On this target, a DUF5301 domain-containing protein from Paenibacillus, the binder covers a face of β-strands and the loops around it. Exposed aromatic and aliphatic side chains lie among small polar ones, with charged residues along the rim.

Target sequence: MDKIDATEITSIEILKSSNDEQIKVDDPKVIEKIIHEFSDVKLRRSNASEKPTETYWISLFVNKGLRFGLNLTDTNFLYITDLASKNKYHSGNFKITSKFDGESITSLFK

The starting design is a 78-residue minibinder: MSEREARELFERIKEALRRGELDRVRFRGRVYELFQPKSDVEILAEATSVRVFIYPNAIQFVGRRGGEKARVIAREIN

The two are predicted to dock like this:
Amino acid sequence: MDKIDATEITSIEILKSSNDEQIKVDDPKVIEKIIHEFSDVKLRRSNASEKPTETYWISLFVNKGLRFGLNLTDTNFLYITDLASKNKYHSGNFKITSKFDGESITSLFK
Amino acid sequence: MSEREARELFERIKEALRRGELDRVRFRGRVYELFQPKSDVEILAEATSVRVFIYPNAIQFVGRRGGEKARVIAREIN
């Protein structure tokens, strides 16, 4: 995933798939924390999957436009929809290969 | 695009699924690409209801088939 400019993202919506709990994040400090955690993650394109027990549906917005759709699993898979890129090769299923615990997302839910 | 038009696009997406032609979905003289795999489209095609979210640059469809949830995001190819 290309580096995301946190100052461009104006809001983030997150749905916790297991219980349909949804959070909208407008606070720039929280947005920056989320973007920071995802910014340097290392990814490998993958067709493999592991059956998750939890998936977060994350939407990153630049004003009213959708910039990214992210599906993050508790098995460290990330499905990326990159709406700024004309090259769909930048989208698809990826395995997270670096250290990543997703705390910036999970901490928003109790 | 209106919600009615987006729901018509979704009907065209289901038709494309049945024909095995999801790589390019034609609707009202425009062509749309989908970002999610066939399996997510299959879930939405059998969903009891589908919510539609319309953005300037994309249309998102969200639904569930029983306990299985899926979203499909579509974008017009210029």

All structures and outcomes here come from computational prediction, with nothing measured at the bench. Each design adds mutations to the baseline, meaning the best design so far, which is initially the starting sequence.

A70M, in binder strand 5, comes out level in the prediction. Alanine only grazes the target's W57, and the longer methionine does no more, so the added bulk seems to go unused.

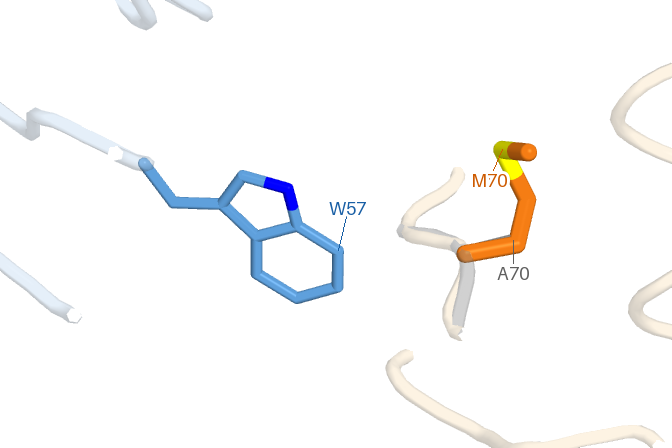
A70M beside target W57, with the old side chain in gray, the new one in orange and target residues in blue. Only one of the repeated predictions is pictured each time, with dashes for its possible hydrogen bonds; only those that persist from model to model count as bonds in the text.

L34I, in strand 2, is about equal by the score. L34 hydrogen-bonds to target K88 through its backbone, whereas isoleucine just brushes that lysine. The missing bond has no evident cost, and the baseline keeps leucine.

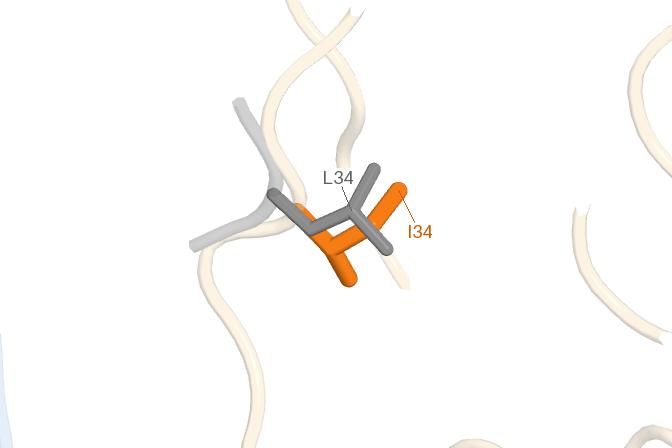
L34I, with no target residue near enough to be drawn.

F35Q is a predicted loss. In strand 2, F35 lies against target T81, L83, K88 and S91. Glutamine retains the first two and the backbone hydrogen bond to target Y79, but lets go of K88 and S91. Among other shifts, binder K69 loses its salt bridge to target D20. A polar amide may be a poor match for this partly nonpolar site.

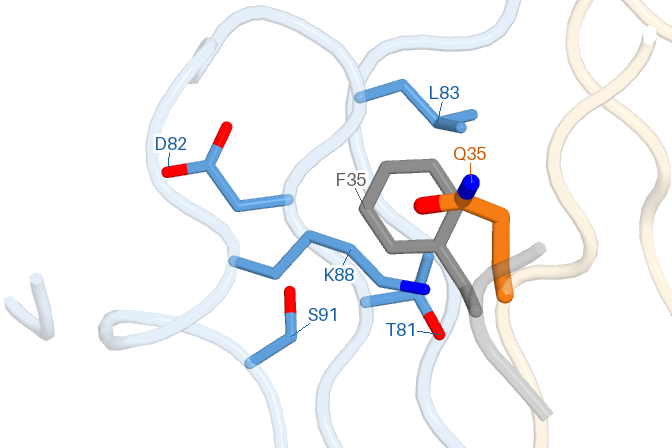
F35Q among target T81, L83, K88 and S91.

E33S+Y55F comes out far behind in the prediction. In the baseline, E33 in strand 2 rests against target K88, and Y55 in strand 3 covers target F61 and L66. The mutant cannot be placed reliably on the target, so there are no new contacts to read, and neither mutation can be singled out.

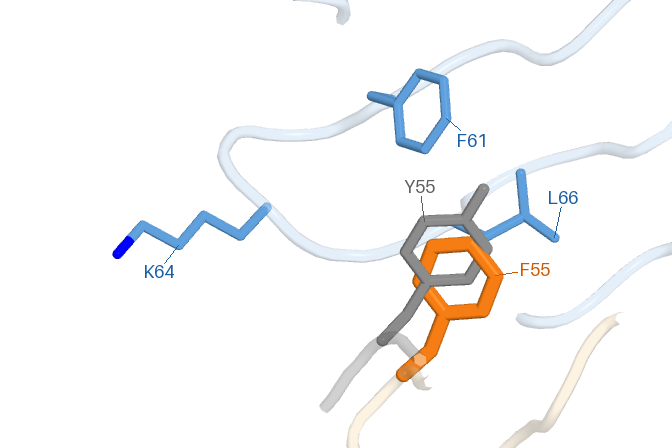
Y55F overlaid on the baseline pose, near target F61, K64 and L66.

R71S is inferior by the score. From strand 5, arginine lies against target W57 and hydrogen-bonds to S59, N71 and the backbone of I58 and L70. Serine keeps only the W57 contact, and nearby binder K69 loses its hold on target S17. Such a short side chain probably leaves the site underfilled.

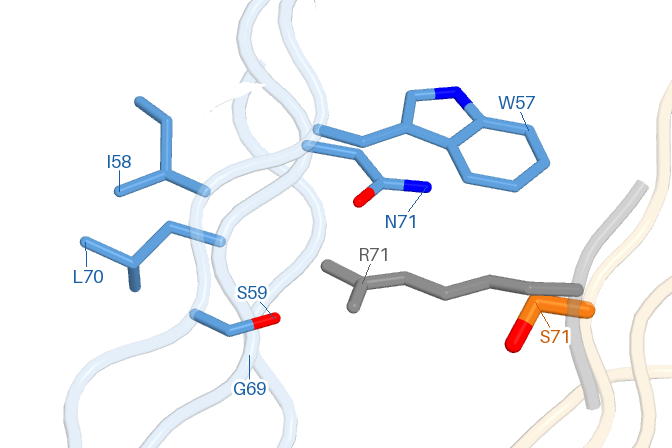
R71S with target W57, I58, S59, L70 and N71.

P37N, in the loop after strand 2, falls behind in the prediction. Both residues touch target Y79, but the backbone hydrogen bond to Y79 moves from binder F35 to Q36, which loses its bond to target T81. Proline's rigid ring may help hold this segment in place.

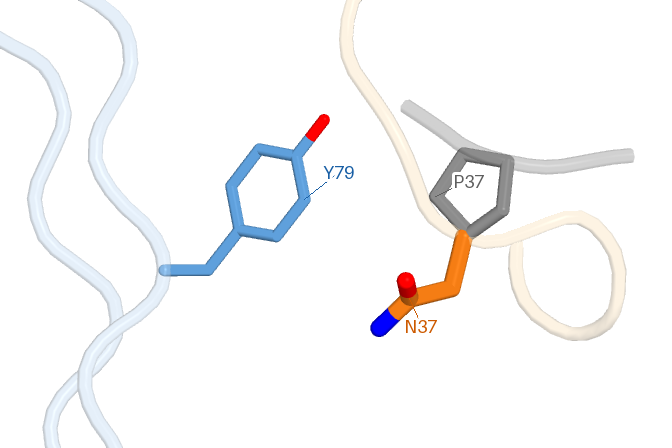
P37N next to target Y79.

L34H+R75K brings a large predicted loss. The baseline has L34 bonding through its backbone to target K88, while R75 in strand 5 leans on target L83 and hydrogen-bonds to the backbone of L83 and S85. Lysine might struggle to span both sites as a guanidinium group can, but the mutant has no trustworthy pose, and the histidine could equally be responsible.

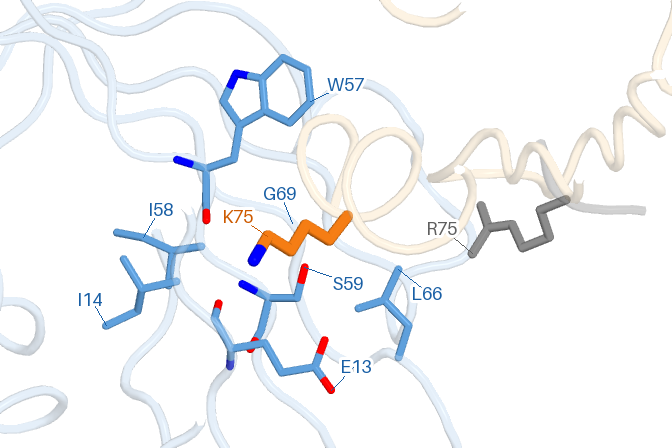
R75K superimposed on the baseline pose, with target residues including E13, W57, S59 and L66.

R71Y comes out behind in the prediction. Tyrosine contacts target W57 and N71 but makes none of arginine's hydrogen bonds. Farther along the strand, binder I73 and R75 lose their packing against target L66 and L83, respectively, suggesting that the stiff ring is awkward to accommodate.

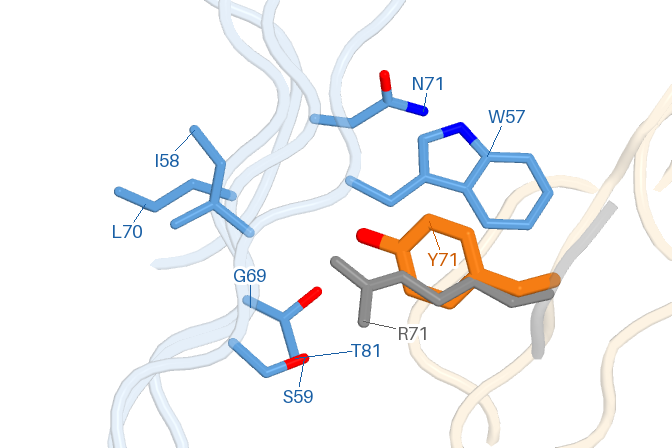
R71Y with target W57, S59, N71 and T81.

V62Y, in strand 4, yields neither a predicted gain nor a loss. Valine already meets target W57, and the larger tyrosine finds no further partner, so valine stays.

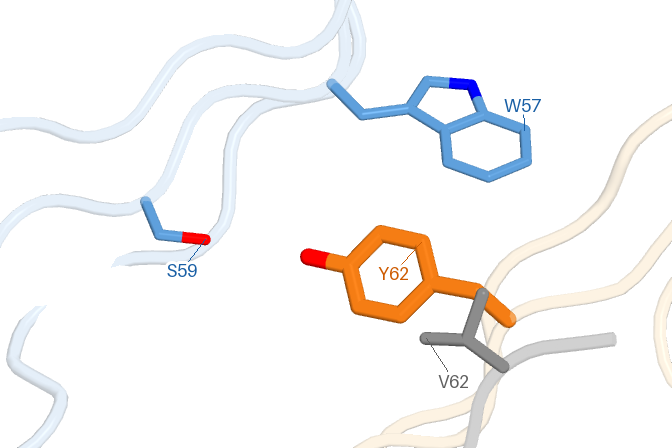
V62Y near target W57 and S59.

F35V roughly ties the baseline by the score and is not kept. Valine still touches target T81, trades L83, K88 and S91 for H90, and moves its backbone hydrogen bond from Y79 to T81. Binder E33, Q36 and Y55 gain hydrogen bonds to target H90, N71 and E13, respectively, perhaps offsetting the lost contacts. A smaller nonpolar residue thus appears tolerable where glutamine is not.

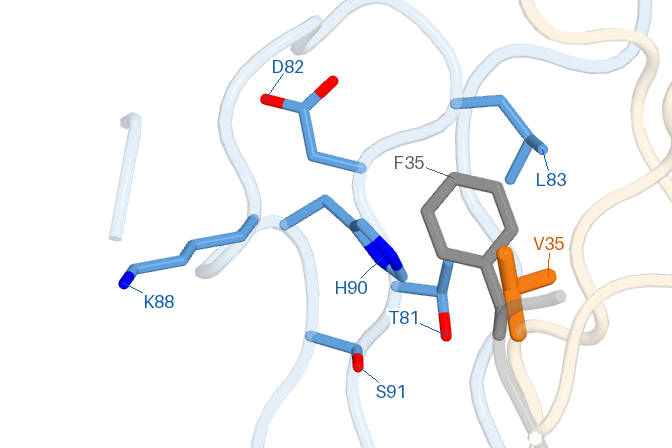
F35V among target T81, L83, K88, H90 and S91.

K38E+Y55W comes out ahead in the prediction, and both mutations enter the baseline. Position 38, in helix 2, has no consistent target contact as either residue. W55 covers target F61 and L66, as tyrosine does. The broader indole may bury this hydrophobic patch better, but the charge reversal could also matter, and this design cannot separate them.

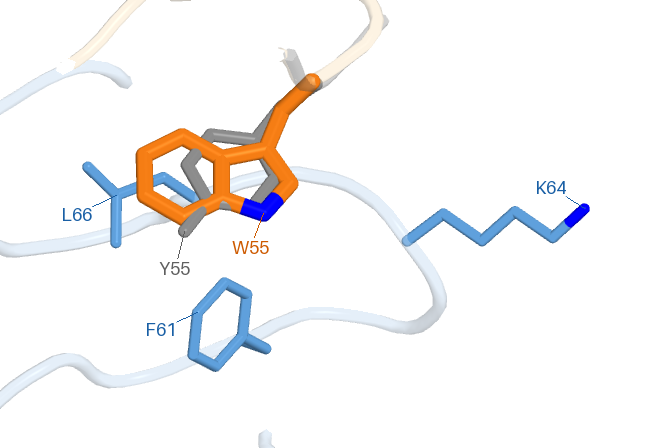
Y55W against target F61, K64 and L66.

K69I, in strand 5, is far inferior by the score. Isoleucine preserves the packing against target S17 and W57, but lacks the amino group that hydrogen-bonds to the S17 backbone and forms a salt bridge with D20. Those polar contacts are probably much of what lysine contributes.

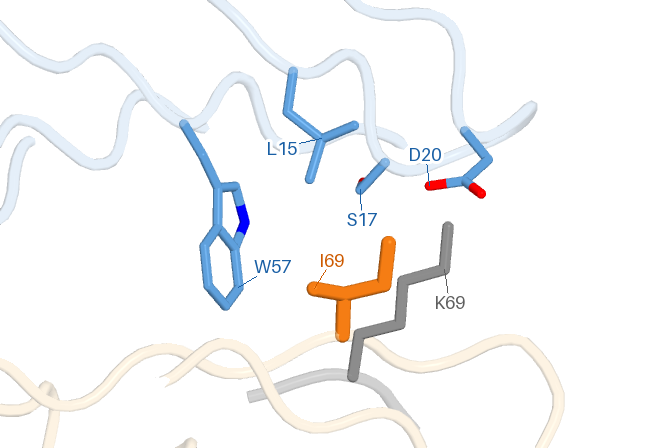
K69I with target L15, S17, D20 and W57.

R71P gives a predicted loss. Proline touches target W57 without any of arginine's hydrogen bonds. Elsewhere, binder D23 gains a salt bridge and a backbone hydrogen bond to target K88, and binder R51 bonds to target Q22. These apparently cannot make up for a short residue that also lacks the backbone NH used in strand pairing.

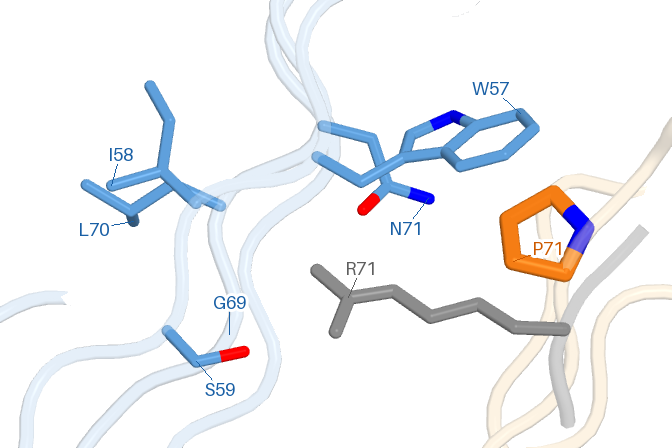
R71P facing target W57, S59 and N71.

R71L is superior by the score and is carried into the baseline. Leucine likewise keeps the contact with target W57 and gives up the hydrogen bonds, while the salt bridge from binder R64 to target D20 disappears. Binder D23 and R51 gain the same contacts as with proline, so those alone cannot explain the result. Leucine plausibly fits beside the indole better than serine, tyrosine or proline, while avoiding the cost of burying arginine's charge.

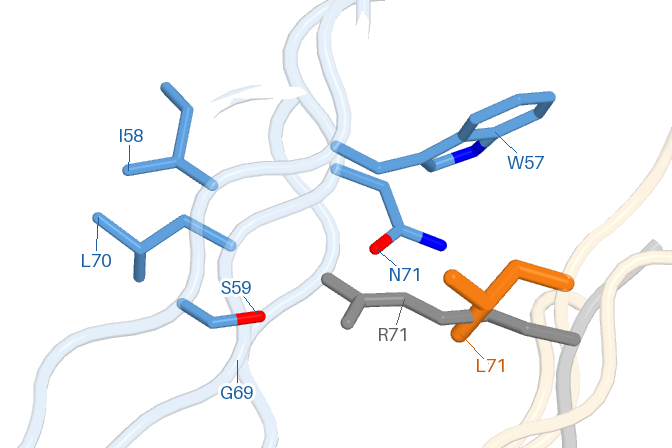
R71L facing target W57, S59 and N71.

K69R ends up behind in the prediction. Arginine still meets target W57 and hydrogen-bonds to the backbone of S18 as well as S17, but it lies against D20 without forming the salt bridge. The placement of the charge seems to matter as well as its sign.

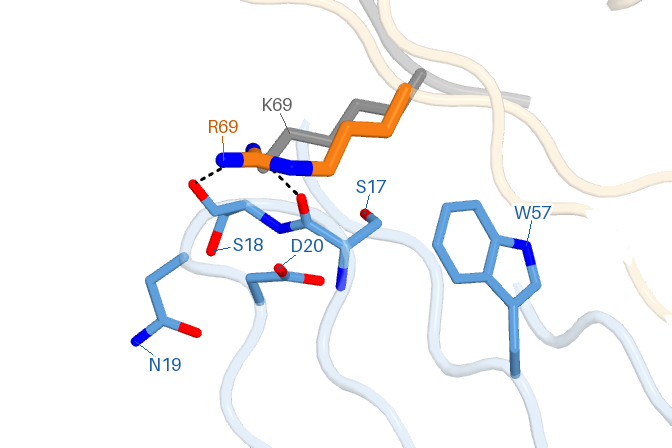
K69R with target S17, S18, D20 and W57.

With P37S+Q60R, the predicted loss is large. Serine gives up proline's contact with target Y79. In strand 4, arginine keeps glutamine's hydrogen bond to target S59 but no longer touches L66. The links from binder R51 and E68 to target Q22 and K51 also go. Removing the proline echoes P37N, though either mutation could contribute.

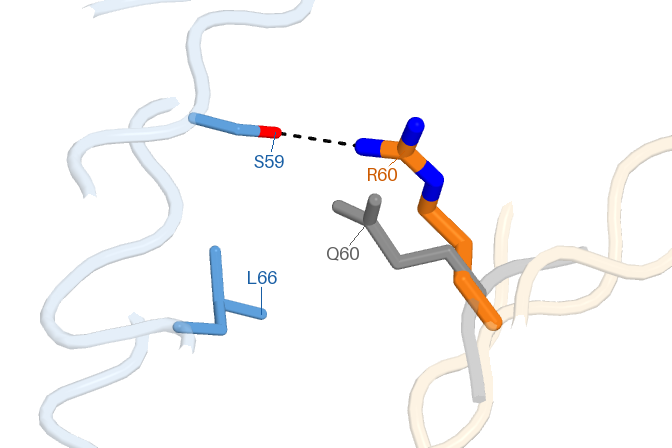
Q60R near target S59 and L66.

P37Y lands far behind in the prediction. Tyrosine leaves target Y79 to lie against N93 and hydrogen-bond with it, while binder D23 and Q60 lose their bonds to target K88 and S59. The new partner seems a poor trade for the loop geometry that proline supplies.

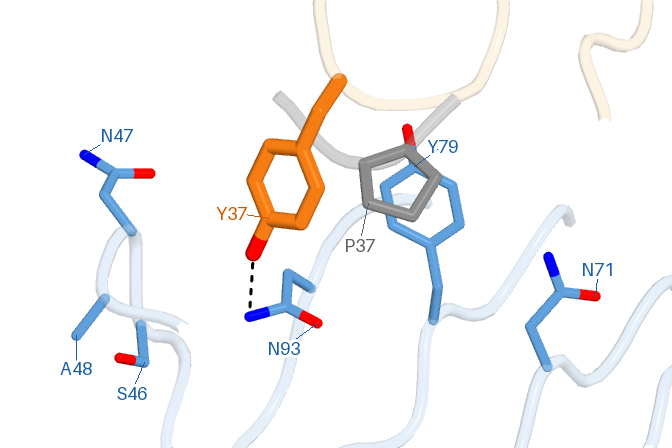
P37Y with target residues including N71, Y79 and N93.

Q36Y+W55Y is on a par with the baseline by the score and is not adopted. Position 36 bonds to target Y79 through its backbone, which tyrosine can also do. Y55 covers the same target F61 and L66 as tryptophan, although binder Q60 slips off L66. The tie is another reason for caution in crediting the earlier gain to W55 alone.

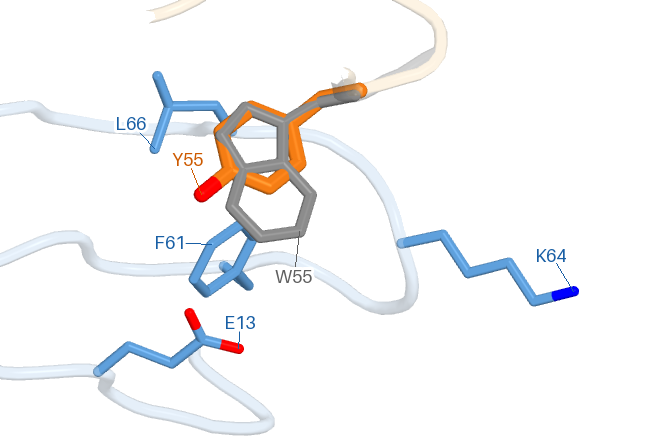
W55Y beside target E13, F61, K64 and L66.

E33M+E68D is a large predicted loss. Methionine still touches target K88, and aspartate in strand 5 preserves the salt bridge to target K51. However, binder D23 and L34 lose their bonds to K88, even as binder F35 and Q36 pick up contacts. A looser hold on that lysine is a possible cause, but the two mutations' shares are unknown.

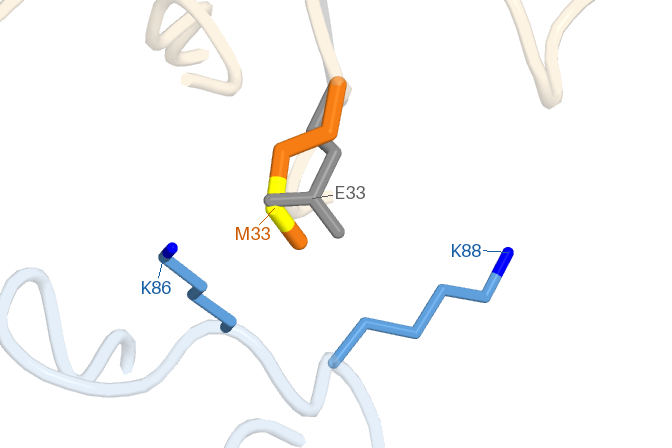
E33M near target K86 and K88.

The best design overall carries K38E+Y55W+R71L and comes out far ahead of the start in the prediction, with a confidently modelled interface.

Final sequence: MSEREARELFERIKEALRRGELDRVRFRGRVYELFQPESDVEILAEATSVRVFIWPNAIQFVGRRGGEKALVIAREIN

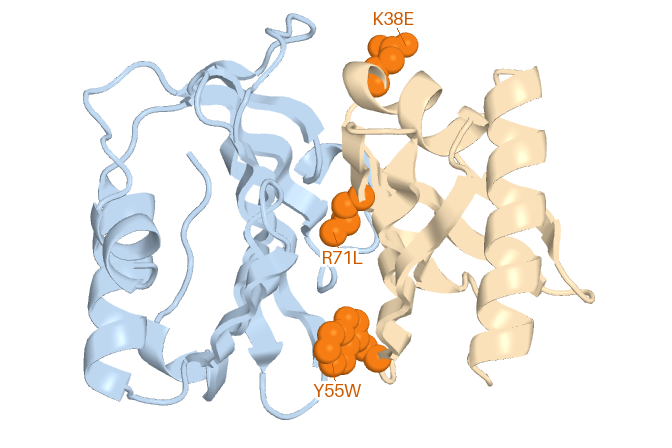
The final complex, with the target in pale blue, the binder in pale orange and the side chains changed from the start as orange spheres.

The predictions favor a binder that covers the target's exposed hydrophobic residues and makes precise polar contacts at the rim. Against target W57, binder position 71 does best with leucine, a medium-sized aliphatic residue, followed by arginine, with serine, tyrosine and proline all disfavored. Position 62 accepts valine or tyrosine. Over target F61 and L66, position 55 is served by tryptophan or tyrosine, and beside target T81, position 35 prefers nonpolar phenylalanine or valine to glutamine.

At the rim, the predictions favor lysine at 69 for target S17 and D20, and proline at 37 against target Y79. Every replacement tried at either position is a predicted loss, even the conservative K69R. It also looks prudent to keep binder D23 and E33 around target K88, E68 by target K51, and R75 on the target's L83 and S85 backbone, though that advice rests on contacts and paired mutations. Avoid judging a side chain by its hydrogen bonds alone: against this target, giving them up can be a predicted gain at 71 and a large predicted loss at 69.